Q: The target is a protease from Pseudomonas: MTHNAFTYRAMAWLIATLMMFSGDVVMASSLRLADPSELAGQWQVYLTAQPQNTCSLELVQNQTLAGDIQCLAGWLSETPVGWFPEPDGISLTGKEGSRIIHLGRQQEGRYESTKHSDPQIVLQRASD

The starting minibinder is: MEEEIIKEIKKKLENVEEVLDVYIGGENRAYLKARDKDGNIFSIALFKLEDGYRVYFFDDNGKSKIIPEASKEIFKELVEKLLELYKSQ

Predicted starting complex, target first:
Amino acid sequence: MTHNAFTYRAMAWLIATLMMFSGDVVMASSLRLADPSELAGQWQVYLTAQPQNTCSLELVQNQTLAGDIQCLAGWLSETPVGWFPEPDGISLTGKEGSRIIHLGRQQEGRYESTKHSDPQIVLQRASD
Amino acid sequence: MEEEIIKEIKKKLENVEEVLDVYIGGENRAYLKARDKDGNIFSIALFKLEDGYRVYFFDDNGKSKIIPEASKEIFKELVEKLLELYKSQ
Repeated sequence: MTHNAFTYRAMAWLIATLMMFSGDVVMASSLRLADPSELAGQWQVYLTAQPQNTCSLELVQNQTLAGDIQCLAGWLSETPVGWFPEPDGISLTGKEGSRIIHLGRQQEGRYESTKHSDPQIVLQRASD
Repeated sequence: MEEEIIKEIKKKLENVEEVLDVYIGGENRAYLKARDKDGNIFSIALFKLEDGYRVYFFDDNGKSKIIPEASKEIFKELVEKLLELYKSQ
């Protein structure tokens, strides 16, 4: 049990999921805007073409980024410095607030760039 | 100052033709995706964070802007405008 931060954040994530589920049925889940605290934490980023080559990325609760940003920077049009949630995904942002890429929600803890992305990128919650 | 960005956002909100997606999370967060009268798609995302009020604007012409520390008054005004659009649906 060396991942105390993950268990703490997993509990917060579960609470937010229950709130989504309890109230506004099916339509609400696609229209619900996540609180940044629900998505903050440790993630892995990789290209679909090279799934074994992963970057560690932290989504910080104040909507900044931490971790190995240089690892993924070469895949993007500019180096990301921030992020924000959307109802259907997560967007990474540049220095001037530019929207570098949108990562669409595929399932809990997994977001993917569109098929029009070159390269196509996956953002996935870090696991044990 | 981000006065020019806020003026542009308010102008876009007066020019909405169709709401494509809107979410209101009390006074803490809100989101709008809309088509304006010229057919352009734009989005606004609003977040109340511990260290300030965030305003994001982007459109389908590649324009993106952020206001990392909007005033409380501006933030509440934008949330209210998005709420008005939500209620008109």

All structures and outcomes here are computed predictions about the interface, not measurements. What does the binder mutation pair Tyr31Arg/Phe47Trp do?

A: It ranks far worse. Tyr31, on strand 2, hydrogen-bonds to target Glu86, while Phe47, on strand 3, lies against target Leu33, Pro36, Gln63, Phe84 and Pro85. The candidate has no reliable pose, and neither mutation can be blamed alone.

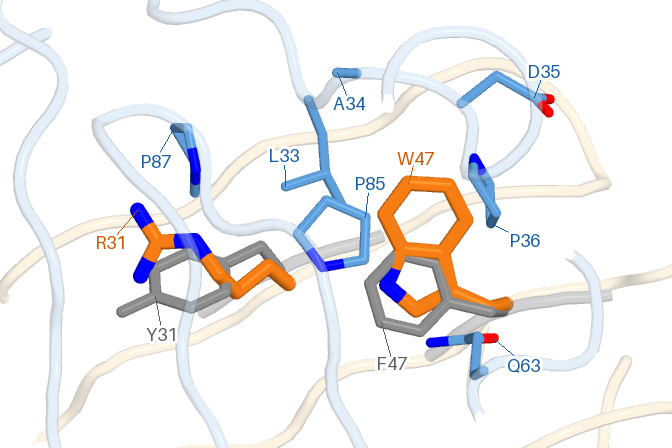
Tyr31Arg/Phe47Trp, with old side chains gray, new ones orange, and target residues including Leu33, Pro36 and Pro87 blue. In every panel, a dashed line is a polar contact in that particular model; the discussion ignores those that don't recur across predictions.

Q: What about Gly62Asp, on strand 5?

A: Predicted affinity is essentially unchanged, and the template stays. Glycine has no stable contact, and aspartate only grazes target Arg99, while binder Ser64 loses its contacts with target Ser98 and Arg99.

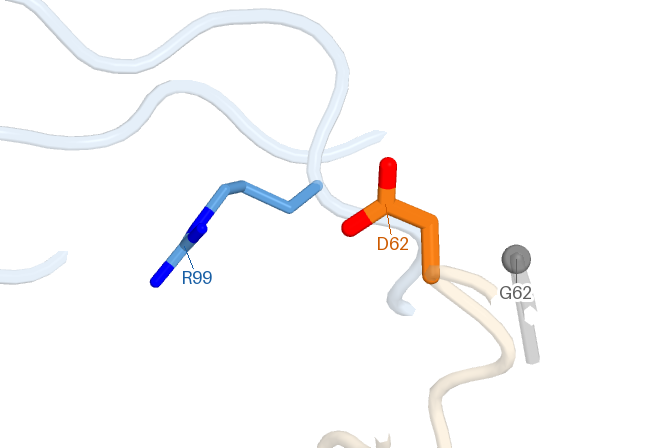
Gly62Asp beside target Arg99.

Q: And Tyr56Asn, on strand 4?

A: This ranks far better and becomes the template. Like tyrosine, asparagine hydrogen-bonds to target Gln63 and touches Phe84, but the pose shifts. Binder Arg29 gains a salt bridge to target Glu38, and binder Phe47 and Leu49 reach target Asp35, although binder Tyr31 loses target Glu86. The smaller side chain may let the sheet settle more favorably.

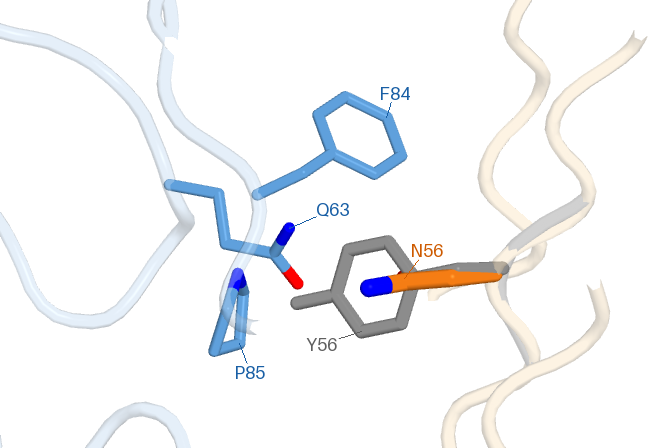
Tyr56Asn with target Gln63, Phe84 and Pro85, the old binder overlaid on the new pose.

Q: How does Arg54Lys fare?

A: Predicted affinity is much lower. Arg54, on strand 4, hydrogen-bonds to target Gln63 and the Gln61 backbone, whereas the lysine candidate cannot be placed confidently. The charge is conserved, so arginine's reach and branched hydrogen-bonding group probably matter.

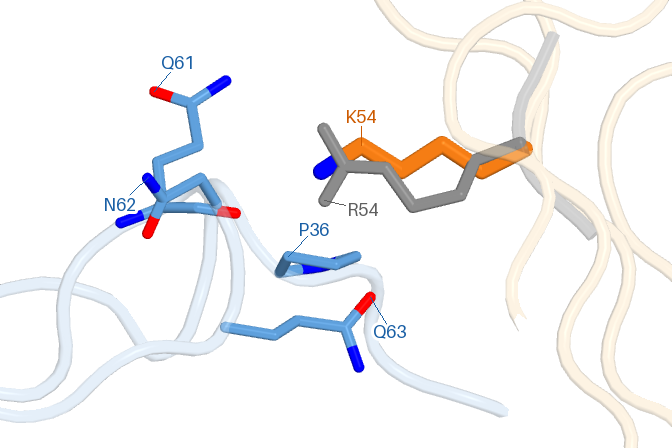
Arg54Lys overlaid on the template's pose, near target Gln61, Asn62 and Gln63.

Q: What happens with Ala30Val, on strand 2?

A: A far weaker binder is expected. Alanine merely brushes target Leu33, and valine yields no dependable pose. So slight a contact does not explain the drop.

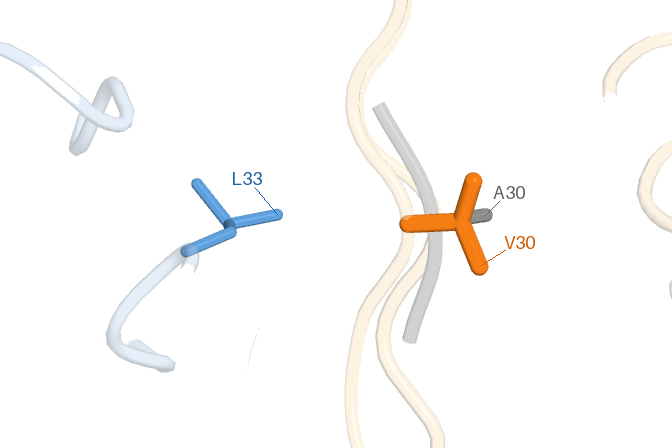
Ala30Val overlaid on the template's pose, near target Leu33.

Q: And Tyr23Glu/Tyr31Ser?

A: It ranks far worse, with its placement uncertain. Tyr23, on strand 1, rests on the target loop at Leu31, Arg32 and Leu33, and binder Tyr31 rests on target Pro87. Smaller polar groups plausibly cover these surfaces poorly, though the mutations' effects are not separated.

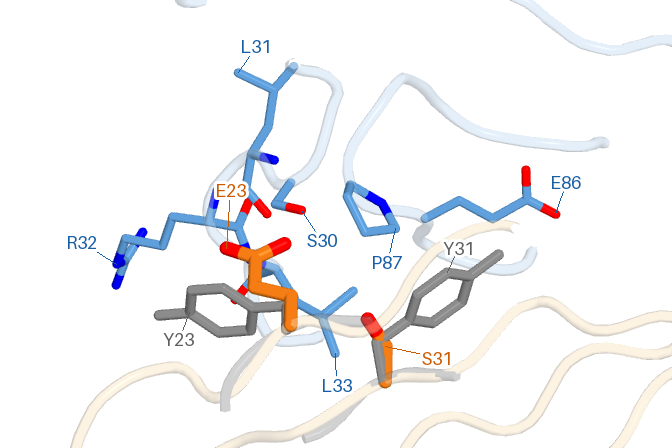
Tyr23Glu/Tyr31Ser overlaid on the template's pose, near target Leu31, Arg32, Leu33 and Pro87.

Q: What does Tyr31Gly do?

A: Predicted affinity is far lower. The ring's packing against target Pro87 dwindles to faint contact with Leu33 and Pro87. Gains elsewhere, including a salt bridge from binder Lys33 to target Asp88, do not compensate. The ring seems valuable, and glycine may also loosen the strand.

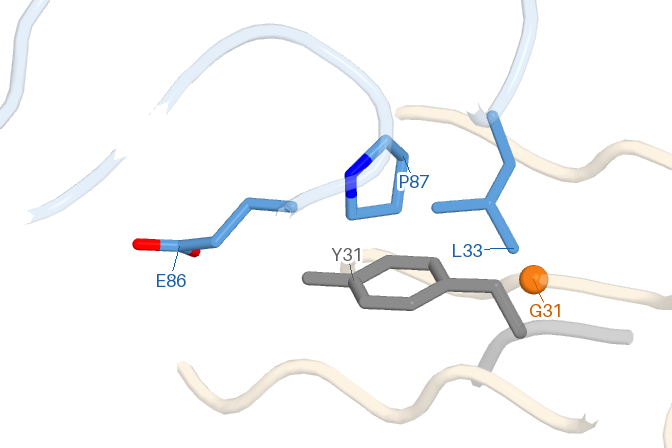
Tyr31Gly with target Leu33, Glu86 and Pro87.

Q: How about Tyr23Ile/Ile66Met?

A: The pair ranks much worse. Ile23 keeps target Arg32 and reaches Pro87, but gives up Leu31 and Leu33. On binder strand 5, Ile66 touches target Gln63 and Phe84, while methionine finds no lasting partner. Either loss of packing could contribute.

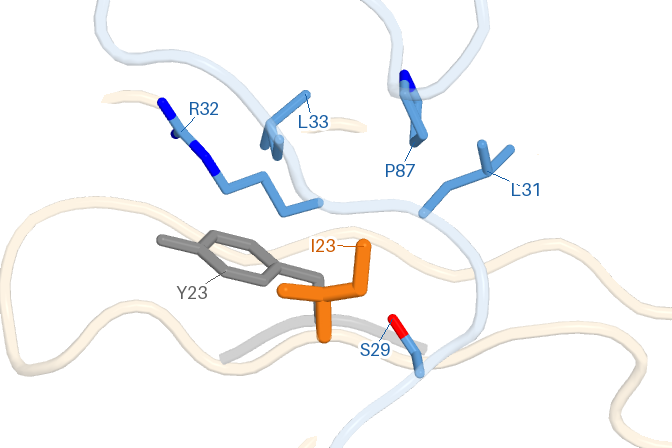
Tyr23Ile with target Leu31, Arg32, Leu33 and Pro87, the old binder overlaid on the new pose.

Q: And Asp21Ala/Ile66Lys?

A: This is expected to be a much weaker binder. Alanine cannot keep the hydrogen bond from Asp21, on strand 1, to target Ser30, and lysine puts a charge where isoleucine meets target Phe84. Without a trustworthy pose, the cause stays open.

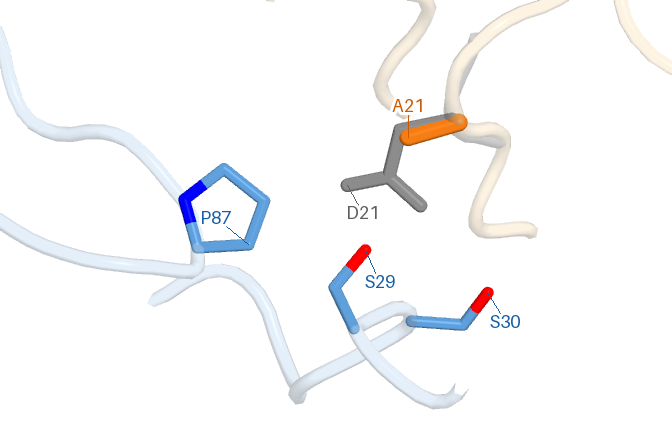
Asp21Ala overlaid on the template's pose, near target Ser29, Ser30 and Pro87.

Q: What comes of Tyr23Pro/Phe58Tyr?

A: Predicted affinity is far lower, and no clear pose emerges. Proline removes the ring lying along target Leu31 to Leu33 and tends to disrupt strands. Binder Phe58, on strand 4, contacts target Phe84, Thr93 and Arg99, but the effect of adding a hydroxyl is not isolated.

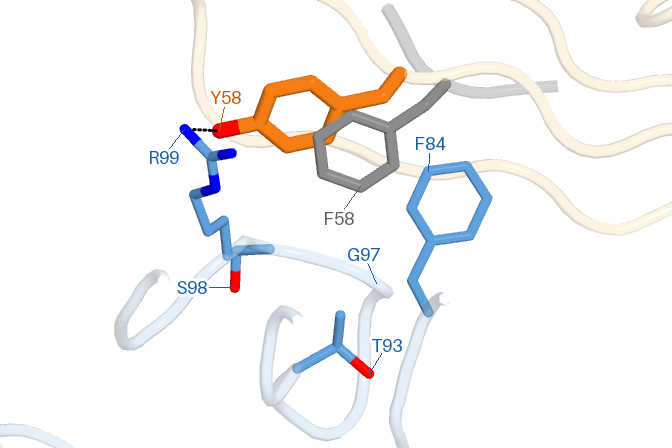
Phe58Tyr with target Phe84, Thr93 and Arg99.

Q: And Phe58Ser?

A: It ranks far worse. Serine hydrogen-bonds to target Arg99 but loses the packing against Phe84, Thr93 and Arg99. That polar contact appears to be a poor substitute for a broad nonpolar surface.

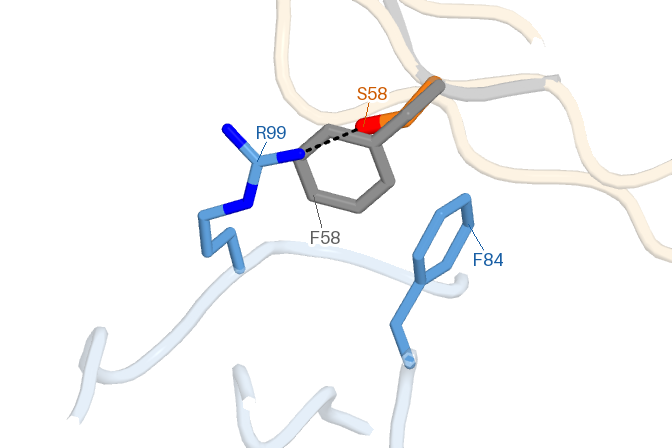
Phe58Ser with target Phe84 and Arg99, the old binder overlaid on the new pose.

Q: What does Ala45Tyr do, on strand 3?

A: Predicted affinity is higher, so it joins Tyr56Asn in the template. Alanine hardly reaches target Leu33, while tyrosine lies against Leu33, Phe84, Glu86 and Pro87 and hydrogen-bonds to Glu86. It seems to fill a largely nonpolar gap with an acidic rim. The pose shifts too: binder Phe47 gains target Gln63 and Phe84, and binder Arg29 loses its salt bridge to target Glu38.

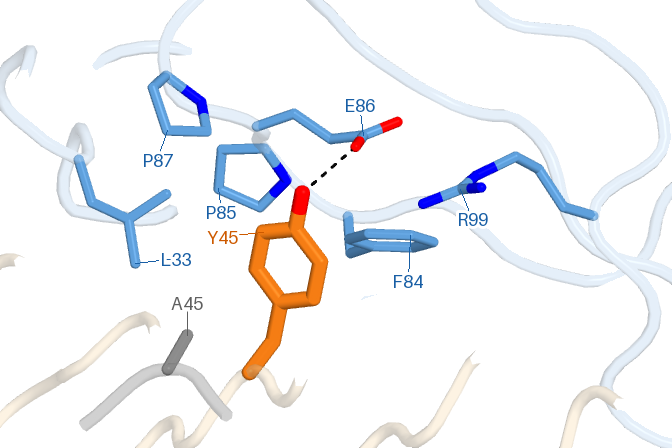
Ala45Tyr with target Leu33, Phe84, Glu86 and Pro87.

Q: How about Asp21Glu/Val79Leu?

A: The candidate ranks better, and both mutations enter the template. Asp21 hydrogen-bonds to target Ser30, whereas the longer glutamate leans on target Leu31, which binder Tyr23 and Tyr31 now touch too. Binder position 79, in helix 2, has no consistent target contact either way. The added packing may help, but neither mutation can take sole credit.

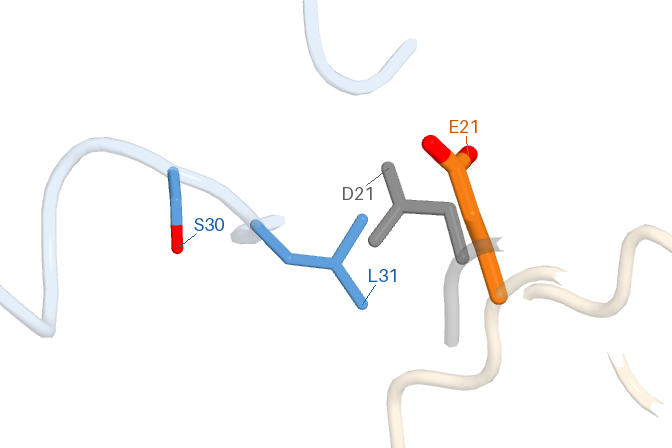
Asp21Glu with target Ser30 and Leu31.

Q: And Phe58Val?

A: A weaker binder is expected. Phenylalanine sits against target Phe84 and Arg99, which valine only skims. Together with the serine result, this suggests that the position needs reach as well as hydrophobicity.

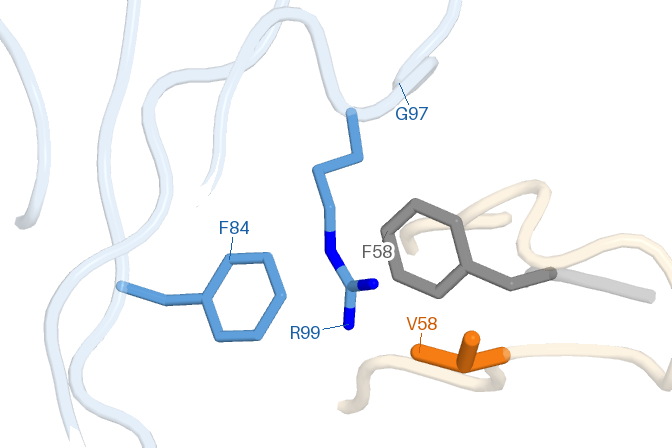
Phe58Val with target Phe84, Gly97 and Arg99.

Q: What happens with Arg29Asn, on strand 2?

A: Predicted affinity is lower. Arginine runs along target Leu33, Ala34 and Asp35, hydrogen-bonding to the Leu33 backbone and forming a salt bridge with Asp35. Asparagine retains only the packing against Leu33. Arginine's contacts apparently outweigh any repulsion from nearby target Arg32.

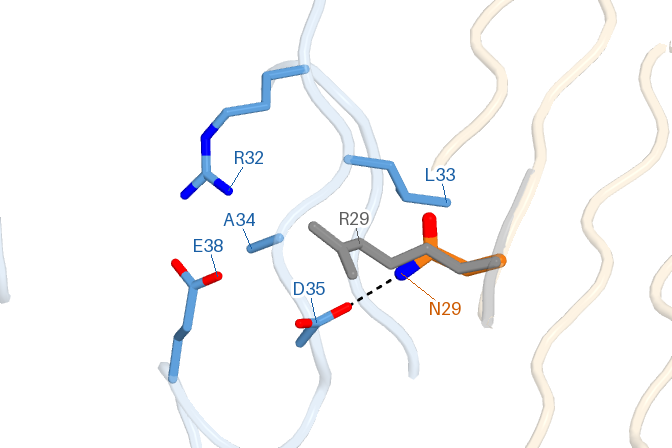
Arg29Asn with target Arg32, Leu33, Ala34 and Asp35.

Q: And Arg29Asn/Ser64Val?

A: That ranks far worse than the template. Asn29 again touches only target Leu33. On binder strand 5, valine trades serine's hydrogen bond to the target Gly97 backbone for contact with Ser98. The drop exceeds that of Arg29Asn alone, so Ser64Val seems to add a cost, perhaps through that lost bond.

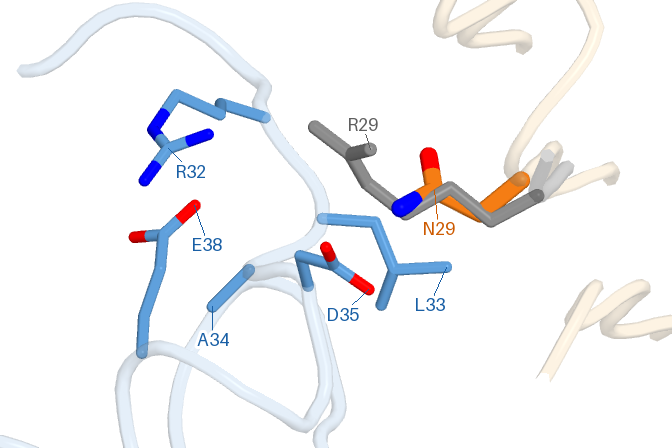
Arg29Asn in the paired candidate, with target Arg32, Leu33, Ala34 and Asp35.

Q: What does Tyr45Ala do?

A: Predicted affinity is much lower. The ring's packing and its hydrogen bond to target Glu86 vanish, leaving a glancing contact with Leu33. The pose shifts and binder Arg29 regains target Glu38, but that does not compensate, which supports a central role for the tyrosine.

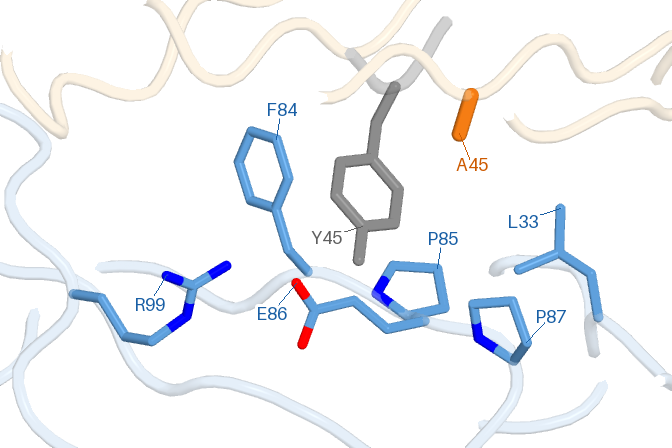
Tyr45Ala with target Leu33, Phe84, Glu86 and Pro87.

Q: Which design ranks best overall?

A: The one carrying Asp21Glu/Ala45Tyr/Tyr56Asn/Val79Leu, which ranks far better than the start and has a confidently predicted interface.

Its sequence is: MEEEIIKEIKKKLENVEEVLEVYIGGENRAYLKARDKDGNIFSIYLFKLEDGYRVNFFDDNGKSKIIPEASKEIFKELLEKLLELYKSQ

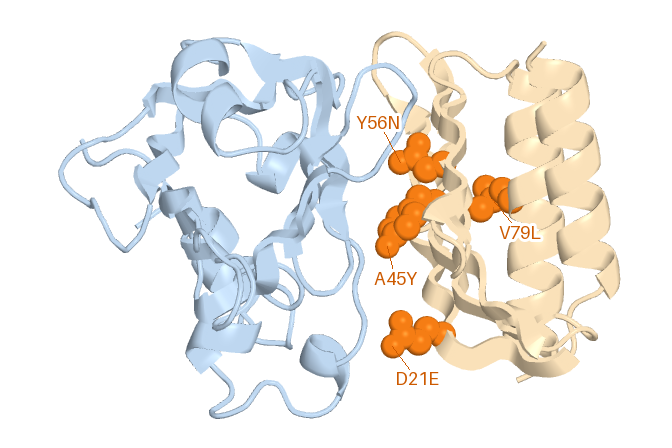
The whole final complex, with the target pale blue, the binder pale orange and side chains that differ from the start as orange spheres.

Q: What does this target want from a binder?

A: The predictions favor a sheet bearing aromatic rings. Binder Tyr45 and Phe47 cover target Leu33, Phe84 and neighboring prolines, with Tyr45 also hydrogen-bonding to target Glu86. Binder Tyr23 follows target Leu31 to Leu33, binder Tyr31 meets target Leu31 and Pro87, and binder Phe58 spans target Phe84 and Arg99. Binder Leu49 and Ile66 add aliphatic packing.

Around these, the predictions favor specific polar partners: Arg29 for target Asp35, Arg54 for target Gln63, and probably Ser64 for the target Gly97 backbone. Asparagine is preferred to tyrosine at binder position 56, while Glu21 and Leu79 are supported only as a pair.

They disfavor replacing the binder's rings at 31, 45 or 58 with small side chains, shortening Arg29 to asparagine, and even the modest mutations Arg54Lys and Ala30Val.